# Nanobody Side Chains at the Surface of TsaE

The target is TsaE, a tRNA threonylcarbamoyladenosine biosynthesis protein from a Chloroflexota bacterium, and the binder is a nanobody. Both chains are numbered sequentially from their first residue.

Target sequence: MTQPALQIFSPNAHSTRQFGQQLGQLLQPHDVVCLVGGLGAGKTTFAAGVGQGWGSTSRLTSPTYTLVHEHHRSADSQTLYHVDAYRLETPDALESVGFGDIWEGNGPILIEWPERLGDMLPSEHLWIEIEAESELDENQRTLRFWSQGERAGQLLTEFEASRK

Starting nanobody, the first reference: DVQLVESGGGLVQPGGSLRLSCAYSGSTSSINAMDWYRQAPGKERELVAGIFKYKPIGADSTNYADSVKGRFTISRDSAKNTVYLQMNSLKPEDTAVYYCNAYTLTRSGVANYWGQGTQVTVSS

Predicted complex (target, then binder):
Amino acid sequence: MTQPALQIFSPNAHSTRQFGQQLGQLLQPHDVVCLVGGLGAGKTTFAAGVGQGWGSTSRLTSPTYTLVHEHHRSADSQTLYHVDAYRLETPDALESVGFGDIWEGNGPILIEWPERLGDMLPSEHLWIEIEAESELDENQRTLRFWSQGERAGQLLTEFEASRK
Amino acid sequence: DVQLVESGGGLVQPGGSLRLSCAYSGSTSSINAMDWYRQAPGKERELVAGIFKYKPIGADSTNYADSVKGRFTISRDSAKNTVYLQMNSLKPEDTAVYYCNAYTLTRSGVANYWGQGTQVTVSS
């Protein structure tokens, strides 16, 4: 098993949100960030942080049945796409997401349940696995990062530097 | 298409263990993820555990519902085309029909394939 490029321990939900916020501040158009983990793993907490760091005027909550939420910020005309592929189960759902528009959009893309996209997932992306330490460690998380592609590697390097 | 056959269910006392198996066949190269779901009487079917291969690193990644984390382990033996669910420290609330699911996404569409289910009963 290939080791992550970065592994972080988060002692509580506040820290998990702050890591999201730090990453959100660095996002550029076309950055793809994948959040991996089961229900309750802390993906929503991290995503809320990302939205805050990026400057979203609206709260990032998992899209669920709508599959995609669009978010804006006051600083420019970028759109942050928050995709939740968990319910991507039918041809109609697949068509309703509008991946062509999303991939070509002006802004970063945050994807929950990226495993459901298969070969549709952009080849360049940041992959973040969020794992609870155990059922007894309520708010502790381990975050593991992999990057695919040059820009994703640069983003991860900037993120690591911003933590210090 | 994809065919799935579950086995390994049964009656077990609280604290006991069972291992479920899901043999898969057919168009297996199109499978993006394989999951175990369960459905208790009067409840909606819920995701229990999932496994998928993250191709860039060639390794399986797994996820679990909070209610089973630390007690259940999903694994795959690709040589046998079989996914397993090892269930330890079983509780009465784990009683359900357990279903194997294969999720596929190709250029021609998206589909879910289901096994027939296997009953797990945890009671004293």

All structures and binding effects described here were computed with a model, not measured.

## P56F

Replacing Pro56 with phenylalanine in CDR2 is computed to be unfavorable, so the starting nanobody remains the reference. Pro56 packs against the target's Gln148, on a strand. Phe56 keeps that contact and adds His125 on a neighboring strand. Elsewhere, however, the binder's Tyr37 loses its hydrogen bond to target Arg116, and Leu105 no longer packs on target Leu94. The larger ring may disturb the fit of the rest of the interface, at least in this background.

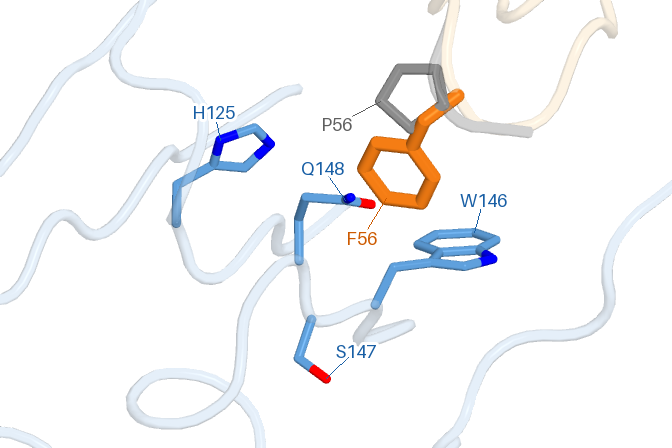
Close-up of P56F, with the old side chain in gray, the new one in orange and target residues His125, Trp146, Ser147 and Gln148 in blue. Here and below, any dashes link polar atoms that lie close in one sampled model; only those that persist from model to model count as bonds in the text.

## Y103F

The mutation Y103F, in CDR3, is predicted to boost binding, and the mutant becomes the new reference. Tyr103 packs on the target's Leu88 and Arg116 and hydrogen-bonds to the backbone of both. Phe103 has no hydroxyl, so those hydrogen bonds go, but its ring still packs on the same two residues. Around it, binder Asn32 gains a hydrogen bond to the backbone of Arg116, while Asp35 loses its salt bridge with that arginine. Tyr37 now hydrogen-bonds to target Tyr86 instead of Arg116, and Val110 exchanges Pro91 for Leu88. A likely reason for the gain is that a purely hydrophobic ring suits the packing against Leu88.

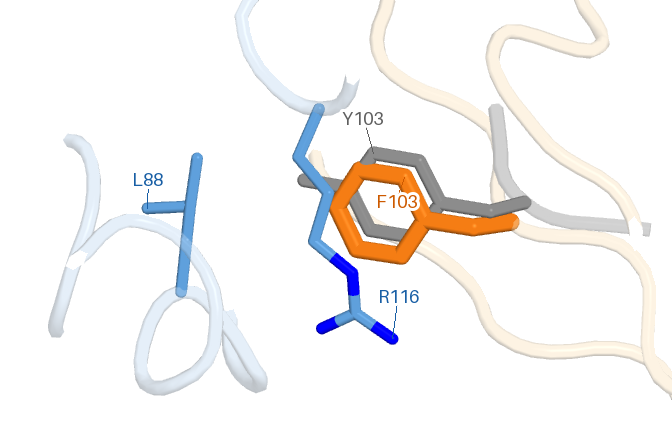
Close-up of Y103F beside target residues Leu88 and Arg116.

## I57L

Exchanging Ile57 for leucine in CDR2 is predicted to be tolerated: predicted affinity is essentially unchanged, and the reference stays as it was. Ile57 packs on the target's Thr2, near the chain's start, and on Trp146. Leu57 keeps Trp146 but loses Thr2. The two side chains are similar in size and equally hydrophobic, which probably explains the small effect.

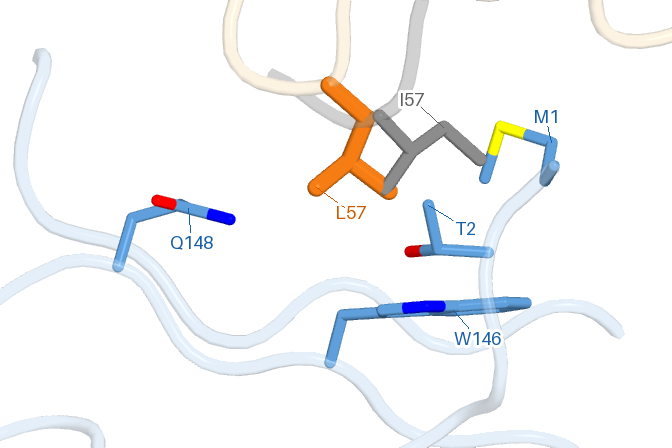
Close-up of I57L with target residues Met1, Thr2, Trp146 and Gln148.

## N32Q/Y54F/L105Y

This triple mutant, with one mutation in each CDR, is predicted to be severely damaging and is not carried forward. In the reference, Asn32 hydrogen-bonds to the backbone of target Arg116. Tyr54 hydrogen-bonds to His125 and packs on it and Trp127, and Leu105 packs on Leu88, Leu94, Leu117 and Met120. The model cannot place the mutant reliably, so its new contacts cannot be read. Tyrosine is bulkier and more polar than the leucine it replaces among these hydrophobic residues, a plausible contributor, but the three effects cannot be separated.

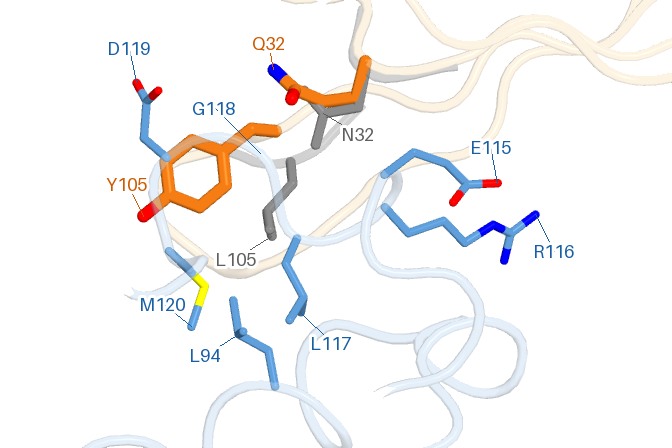
Close-up of L105Y and N32Q, laid onto the reference pose, with target residues including Leu94, Arg116, Leu117 and Met120.

## I57Y

With tyrosine at position 57, predicted affinity decreases sharply, and the reference is kept. Ile57 packs on target Thr2 and Trp146. Tyr57 retains Trp146, adds Trp127 and hydrogen-bonds to His125, yet the whole pose shifts. Asp35 regains its salt bridge with Arg116 and Leu47 packs on Tyr86, but Tyr37 loses its hydrogen bond to Tyr86. Phe52 gives up Val36 and Trp127 for Trp113. The bulk of tyrosine probably forces this rearrangement, and the new local contacts do not appear to repay it.

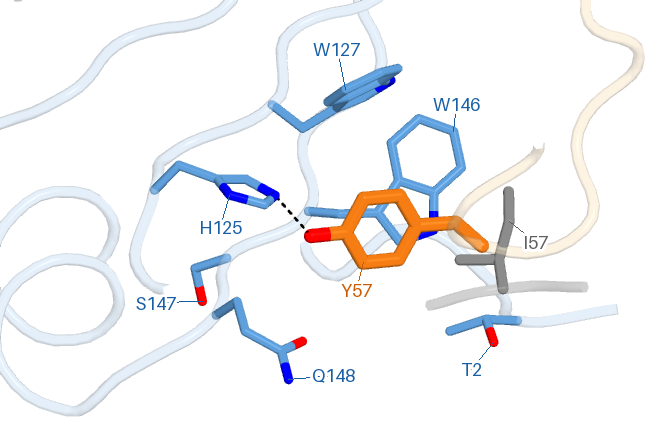
Close-up of I57Y with target residues Thr2, His125, Trp127 and Trp146 among those drawn.

## Y54F

The single mutation Y54F, in CDR2, is computed to be highly unfavorable, leaving the reference in place. Tyr54 packs on the target's His125 and Trp127 and hydrogen-bonds to His125. Phenylalanine keeps the ring and removes only the hydroxyl, so the lost hydrogen bond is the likeliest cost. The mutant has no dependable modelled pose, however, and the contacts alone do not explain so large an effect.

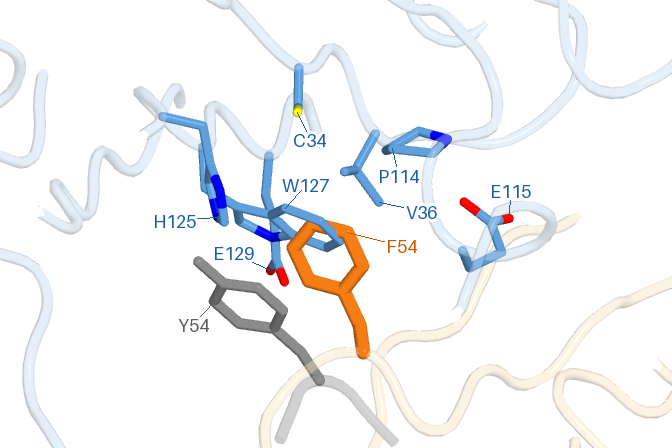
Close-up of Y54F, laid onto the reference pose, with target residues His125, Trp127 and Glu129 among those drawn.

## I57S/G109P/V110A

Combining I57S in CDR2 with G109P and V110A in CDR3 is predicted to diminish binding greatly, and the mutant is set aside. Ile57 packs on target Thr2 and Trp146, and Val110 on Leu88, Glu89 and Leu94. Gly109 makes only marginal contact with Leu94. Serine and alanine offer less hydrophobic surface, while proline stiffens the loop, so any of the three could contribute. With no trustworthy pose for the mutant, the loss cannot be apportioned.

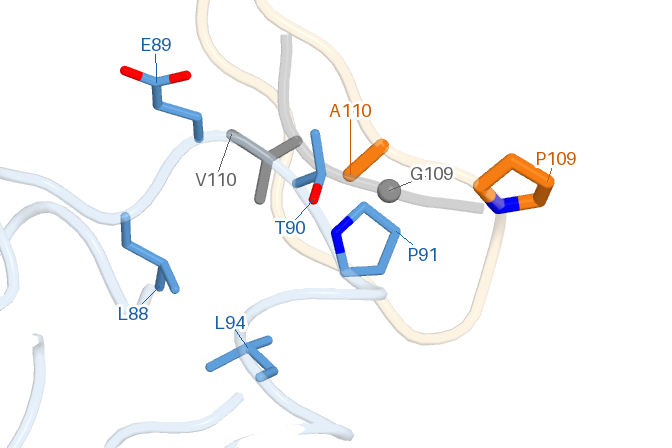
Close-up of V110A and G109P with target residues Leu88, Glu89, Thr90, Pro91 and Leu94.

## Y54N

Asparagine in place of Tyr54 is predicted to be strongly damaging, and the reference does not change. The tyrosine supplies both a hydrogen bond to target His125 and ring packing on His125 and Trp127. Asparagine is polar but much smaller and has no ring, so lost aromatic packing is a reasonable explanation. The model offers no firm position for Asn54 that would show what replaces it.

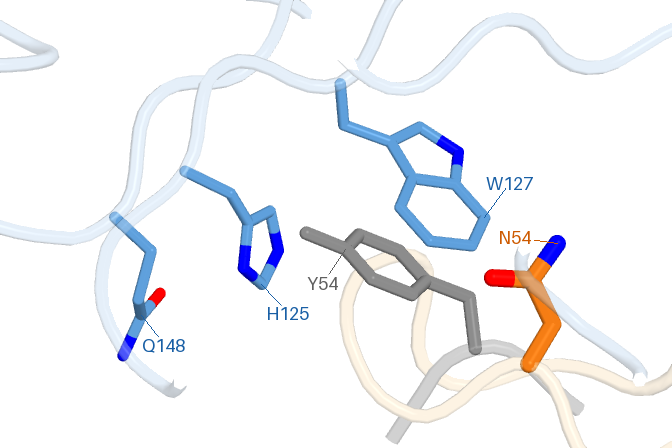
Close-up of Y54N with target residues His125, Trp127 and Gln148.

## F103E/L105V/N112Q

These three CDR3 mutations together are computed to be very unfavorable, so none is retained. Phe103 packs on target Leu88 and Arg116, Leu105 on Leu88, Leu94, Leu117 and Met120, and Asn112 only grazes Glu89 and Arg116. Glutamate places a charge where an aromatic ring had packed against Leu88, a plausible source of trouble even with Arg116 nearby. The mutant's pose is too uncertain to assign shares of the loss.

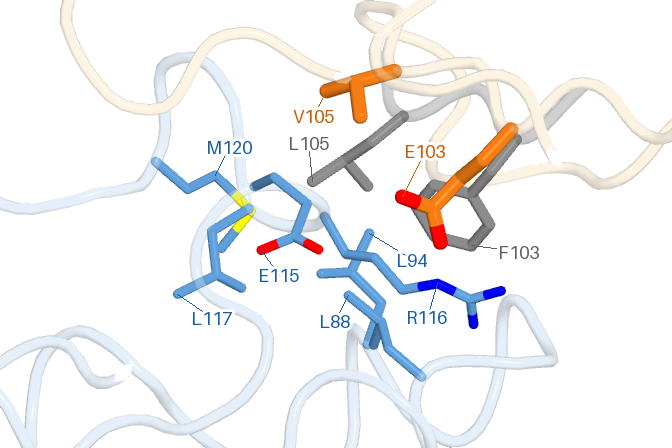
Close-up of L105V and F103E, laid onto the reference pose, with target residues Leu88, Leu94, Arg116, Leu117 and Met120 among those drawn.

## Y54K/V110L/N112H

For the mutant carrying Y54K, V110L and N112H, predicted affinity falls by a large margin, and the reference stands. Tyr54 is the residue that hydrogen-bonds to target His125 and packs on Trp127. Val110 packs on Leu88, Glu89 and Leu94, and Asn112 has slight contact with Glu89 and Arg116. Lysine cannot supply the aromatic packing of Tyr54, which may account for part of the loss. The contributions of V110L and N112H remain unknown, as does the mutant's placement.

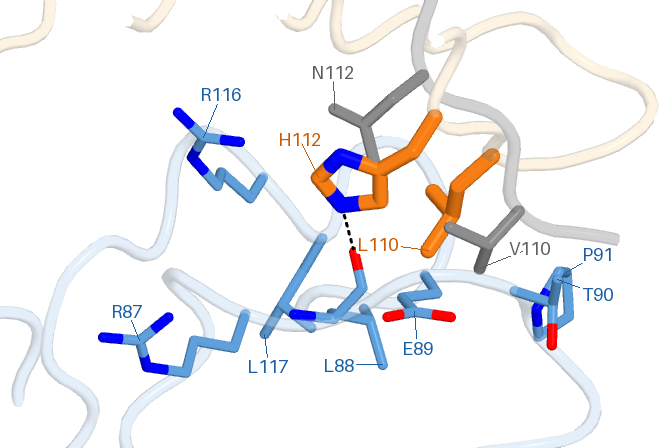
Close-up of V110L and N112H with target residues Leu88, Glu89, Pro91 and Arg116 among those drawn.

## Y54N/P56F/V110F

This combination of two CDR2 mutations and one in CDR3 is predicted to be advantageous, and the triple mutant becomes the reference. Asn54 gives up the tyrosine's contacts with His125 and Trp127 and hydrogen-bonds to target Glu129 instead. Phe56 packs on His125, Trp127, Trp146 and Gln148, where Pro56 touched only Gln148. Phe110 reaches Leu88, Leu94, Phe99, Leu117 and Met120.

Asp35 regains its salt bridge with Arg116, and Asn112 hydrogen-bonds to the backbone of Glu89. In exchange, Tyr37 loses Tyr86, Ser61 loses its hydrogen bond to Glu129, and Leu105 loses Leu94. Y54N and P56F were each unfavorable alone in earlier backgrounds. One inference is that the smaller Asn54 leaves room for Phe56 to take over the aromatic packing. The share owed to V110F is not isolated.

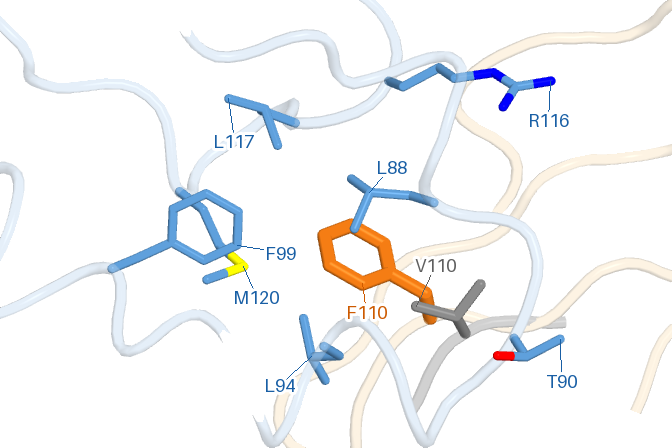
Close-up of V110F with target residues Leu88, Leu94, Phe99, Leu117 and Met120 among those drawn.

## F56P/F110A

Putting proline at 56 and alanine at 110 is predicted to be severely damaging, and the reference is unchanged. Phe56 spans the target's His125, Trp127, Trp146 and Gln148, and Phe110 packs on Leu88, Leu94, Phe99, Leu117 and Met120. The mutant removes both rings, so a loss of aromatic and hydrophobic packing is the natural inference. Which ring matters more cannot be told, and no credible mutant pose is available.

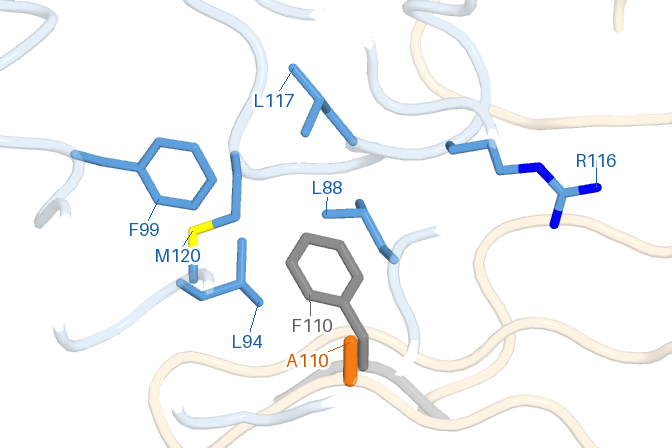
Close-up of F110A with target residues Leu88, Leu94, Phe99, Leu117 and Met120 among those drawn.

## D35V/F56W/F110W

The mutant joining D35V in CDR1 to tryptophans at 56 and 110 is computed to be highly unfavorable and goes no further. Asp35 forms a salt bridge with target Arg116, while Phe56 and Phe110 make the broad packing contacts already described. Valine cannot pair with the arginine's charge, which may be one cost. The unsettled pose leaves the effect of the two larger rings unresolved.

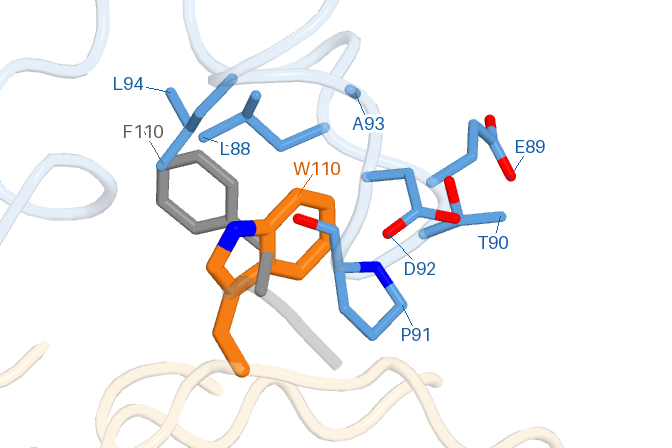
Close-up of F110W with target residues Leu88, Glu89, Pro91 and Leu94 among those drawn.

## F52G/L105N/N112G

Together, F52G in CDR2 and L105N and N112G in CDR3 are predicted to diminish binding drastically, and the reference is retained. Phe52 packs on target Val36, Glu115 and Trp127, Leu105 on Met120, and Asn112 hydrogen-bonds to the backbone of Glu89. Glycine has no side chain to replace either the phenylalanine ring or the asparagine amide, and asparagine is a polar substitute for leucine. Each change could hurt, but the mutant, which lacks a reliable pose, does not rank them.

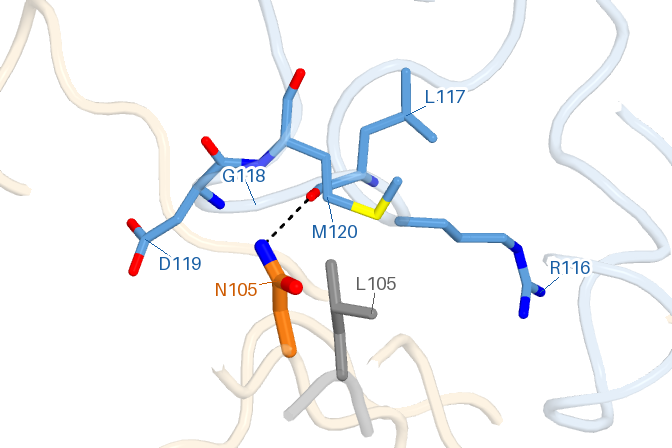
Close-up of L105N with target residues Arg116, Leu117, Gly118, Asp119 and Met120.

## F56I/F110L

Swapping both phenylalanines for aliphatic residues, F56I and F110L, is predicted to be strongly damaging, so the reference keeps its rings. Phe56 packs on His125, Trp127, Trp146 and Gln148 of the target, and Phe110 on a largely hydrophobic group that includes Leu94 and Met120. Isoleucine and leucine remain hydrophobic but are not aromatic. This suggests that greasiness alone is insufficient at one or both positions, though the mutant's contacts are not resolved.

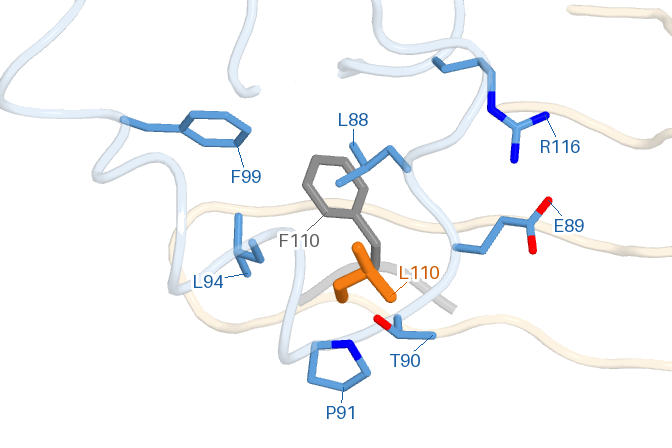
Close-up of F110L with target residues Leu88, Pro91, Leu94 and Phe99 among those drawn.

## F56P/T106S/F110V

With F56P, T106S and F110V combined, predicted affinity decreases heavily, and the mutant is dropped. Thr106, in CDR3, has no steady contact with the target, whereas Phe56 and Phe110 both pack widely on it. Losing the two rings is therefore the more likely problem, although the mutations were not tested separately here and the modelled pose is unreliable.

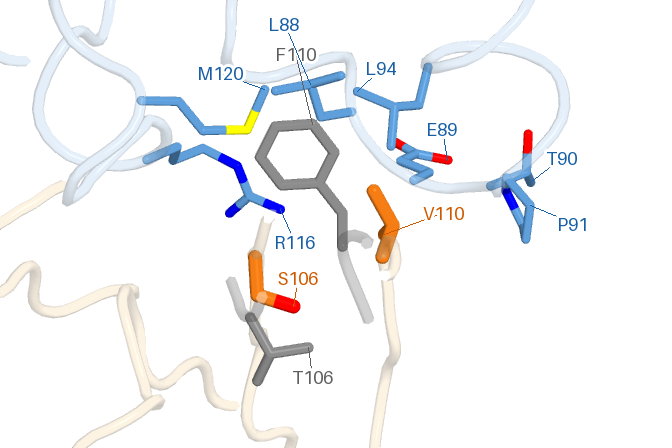
Close-up of F110V and T106S with target residues Leu88, Pro91, Leu94 and Met120 among those drawn.

## A33V/A111G

Pairing A33V in CDR1 with A111G in CDR3 is computed to be favorable, and this double mutant becomes the reference. Ala33 has no steady target contact, but Val33 packs on Glu115 and Arg116 of a target helix. Position 111 touches nothing steadily before or after. Leu105 regains Leu94, Arg107 hydrogen-bonds to the backbone of Asp119, and Phe110 gains Glu89 while losing Phe99 and Leu117. Asp35 again loses its salt bridge with Arg116. Valine's extra hydrophobic surface may help, but A111G could also contribute, and the pair does not divide the credit.

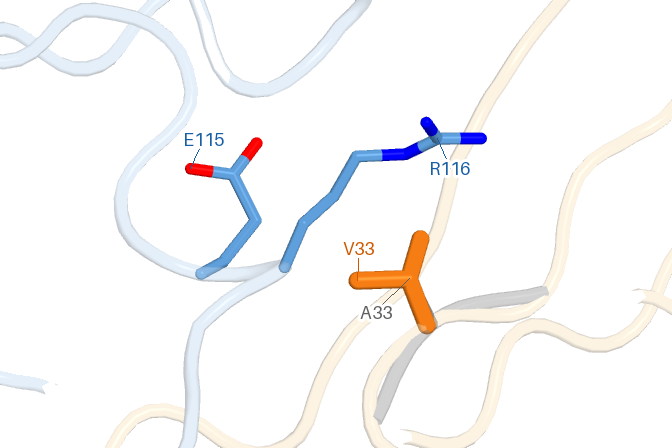
Close-up of A33V with target residues Glu115 and Arg116.

## F56W

Tryptophan at position 56 is predicted to be tolerated, with no meaningful change in predicted affinity, and the reference keeps Phe56. Trp56 still packs on target Trp127, Trp146 and Gln148. It exchanges His125 for Ser147 and forms a backbone-to-backbone hydrogen bond with Thr2, while Tyr37 regains its hydrogen bond to Tyr86. Both side chains are large and aromatic, which probably explains their near equivalence.

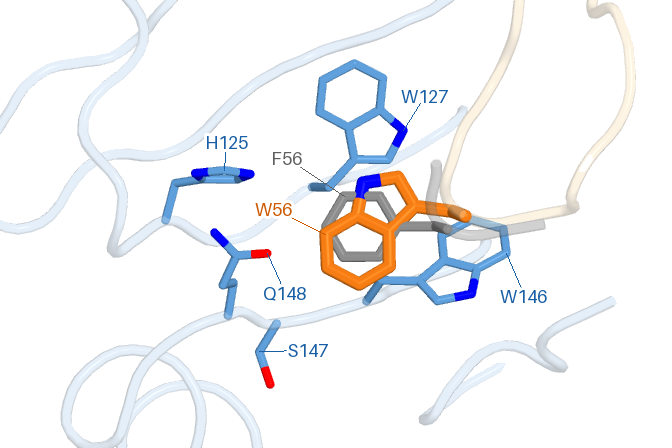
Close-up of F56W with target residues His125, Trp127, Trp146, Ser147 and Gln148.

## The final nanobody

The strongest predicted binder is the A33V/A111G mutant, which also carries Y54N, P56F, Y103F and V110F. Its predicted affinity is far better than that of the starting nanobody.

Final nanobody sequence: DVQLVESGGGLVQPGGSLRLSCAYSGSTSSINVMDWYRQAPGKERELVAGIFKNKFIGADSTNYADSVKGRFTISRDSAKNTVYLQMNSLKPEDTAVYYCNAFTLTRSGFGNYWGQGTQVTVSS

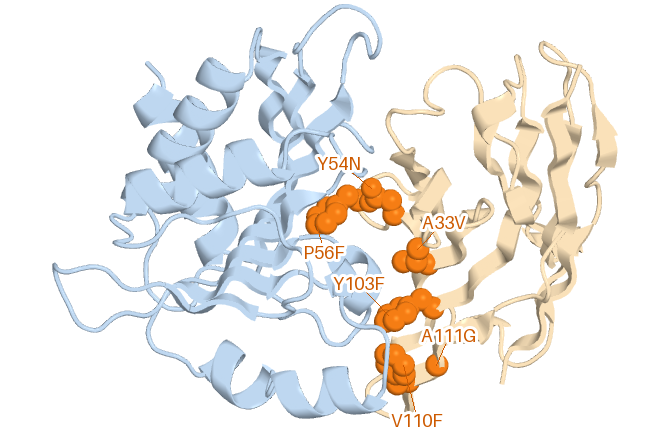
The whole final complex, with the target in pale blue, the binder in pale orange and the side chains that differ from the start as orange spheres.

## What TsaE wants from a binder

The predictions favor aromatic side chains at two CDR2 positions. Phe56 covers the target strands around His125, Trp127, Trp146 and Gln148, and tryptophan serves about equally well. Its benefit depends on context, since P56F alone was unfavorable in the starting nanobody. Phe52 packs on Val36, Glu115 and Trp127, though it was tested only within a combination.

Position 54 also depends on its neighbors. Tyrosine was needed when Pro56 was present, whereas asparagine, bonded to Glu129, works alongside Phe56 and Phe110. At 57, the predictions favor a medium-sized aliphatic residue, isoleucine or leucine, and disfavor tyrosine.

In CDR3, they favor phenylalanine at 103 against Leu88 and Arg116, leucine at 105 near Leu94, Leu117 and Met120, and phenylalanine at 110 against Glu89, Thr90, Pro91 and Leu94. Replacements at 105, and smaller or aliphatic ones at 110, appeared only in damaging combinations, so their individual costs are uncertain. Asn112 is worth keeping for its hydrogen bond to the backbone of Glu89, with the same caution.

In CDR1, Asn32 bonds to the backbone of Arg116, and Val33 adds packing on Glu115 and Arg116. The salt bridge from Asp35 to Arg116 comes and goes among the favorable mutants, so it does not appear essential, yet replacing Asp35 remains a risk because D35V was seen only in a damaging combination.

Overall, the predictions favor well-fitted aromatic and aliphatic packing, supported by a few side-chain hydrogen bonds. They advise against placing charge at 103, stripping the rings from 56 and 110 together, or judging position 54 without regard to 56.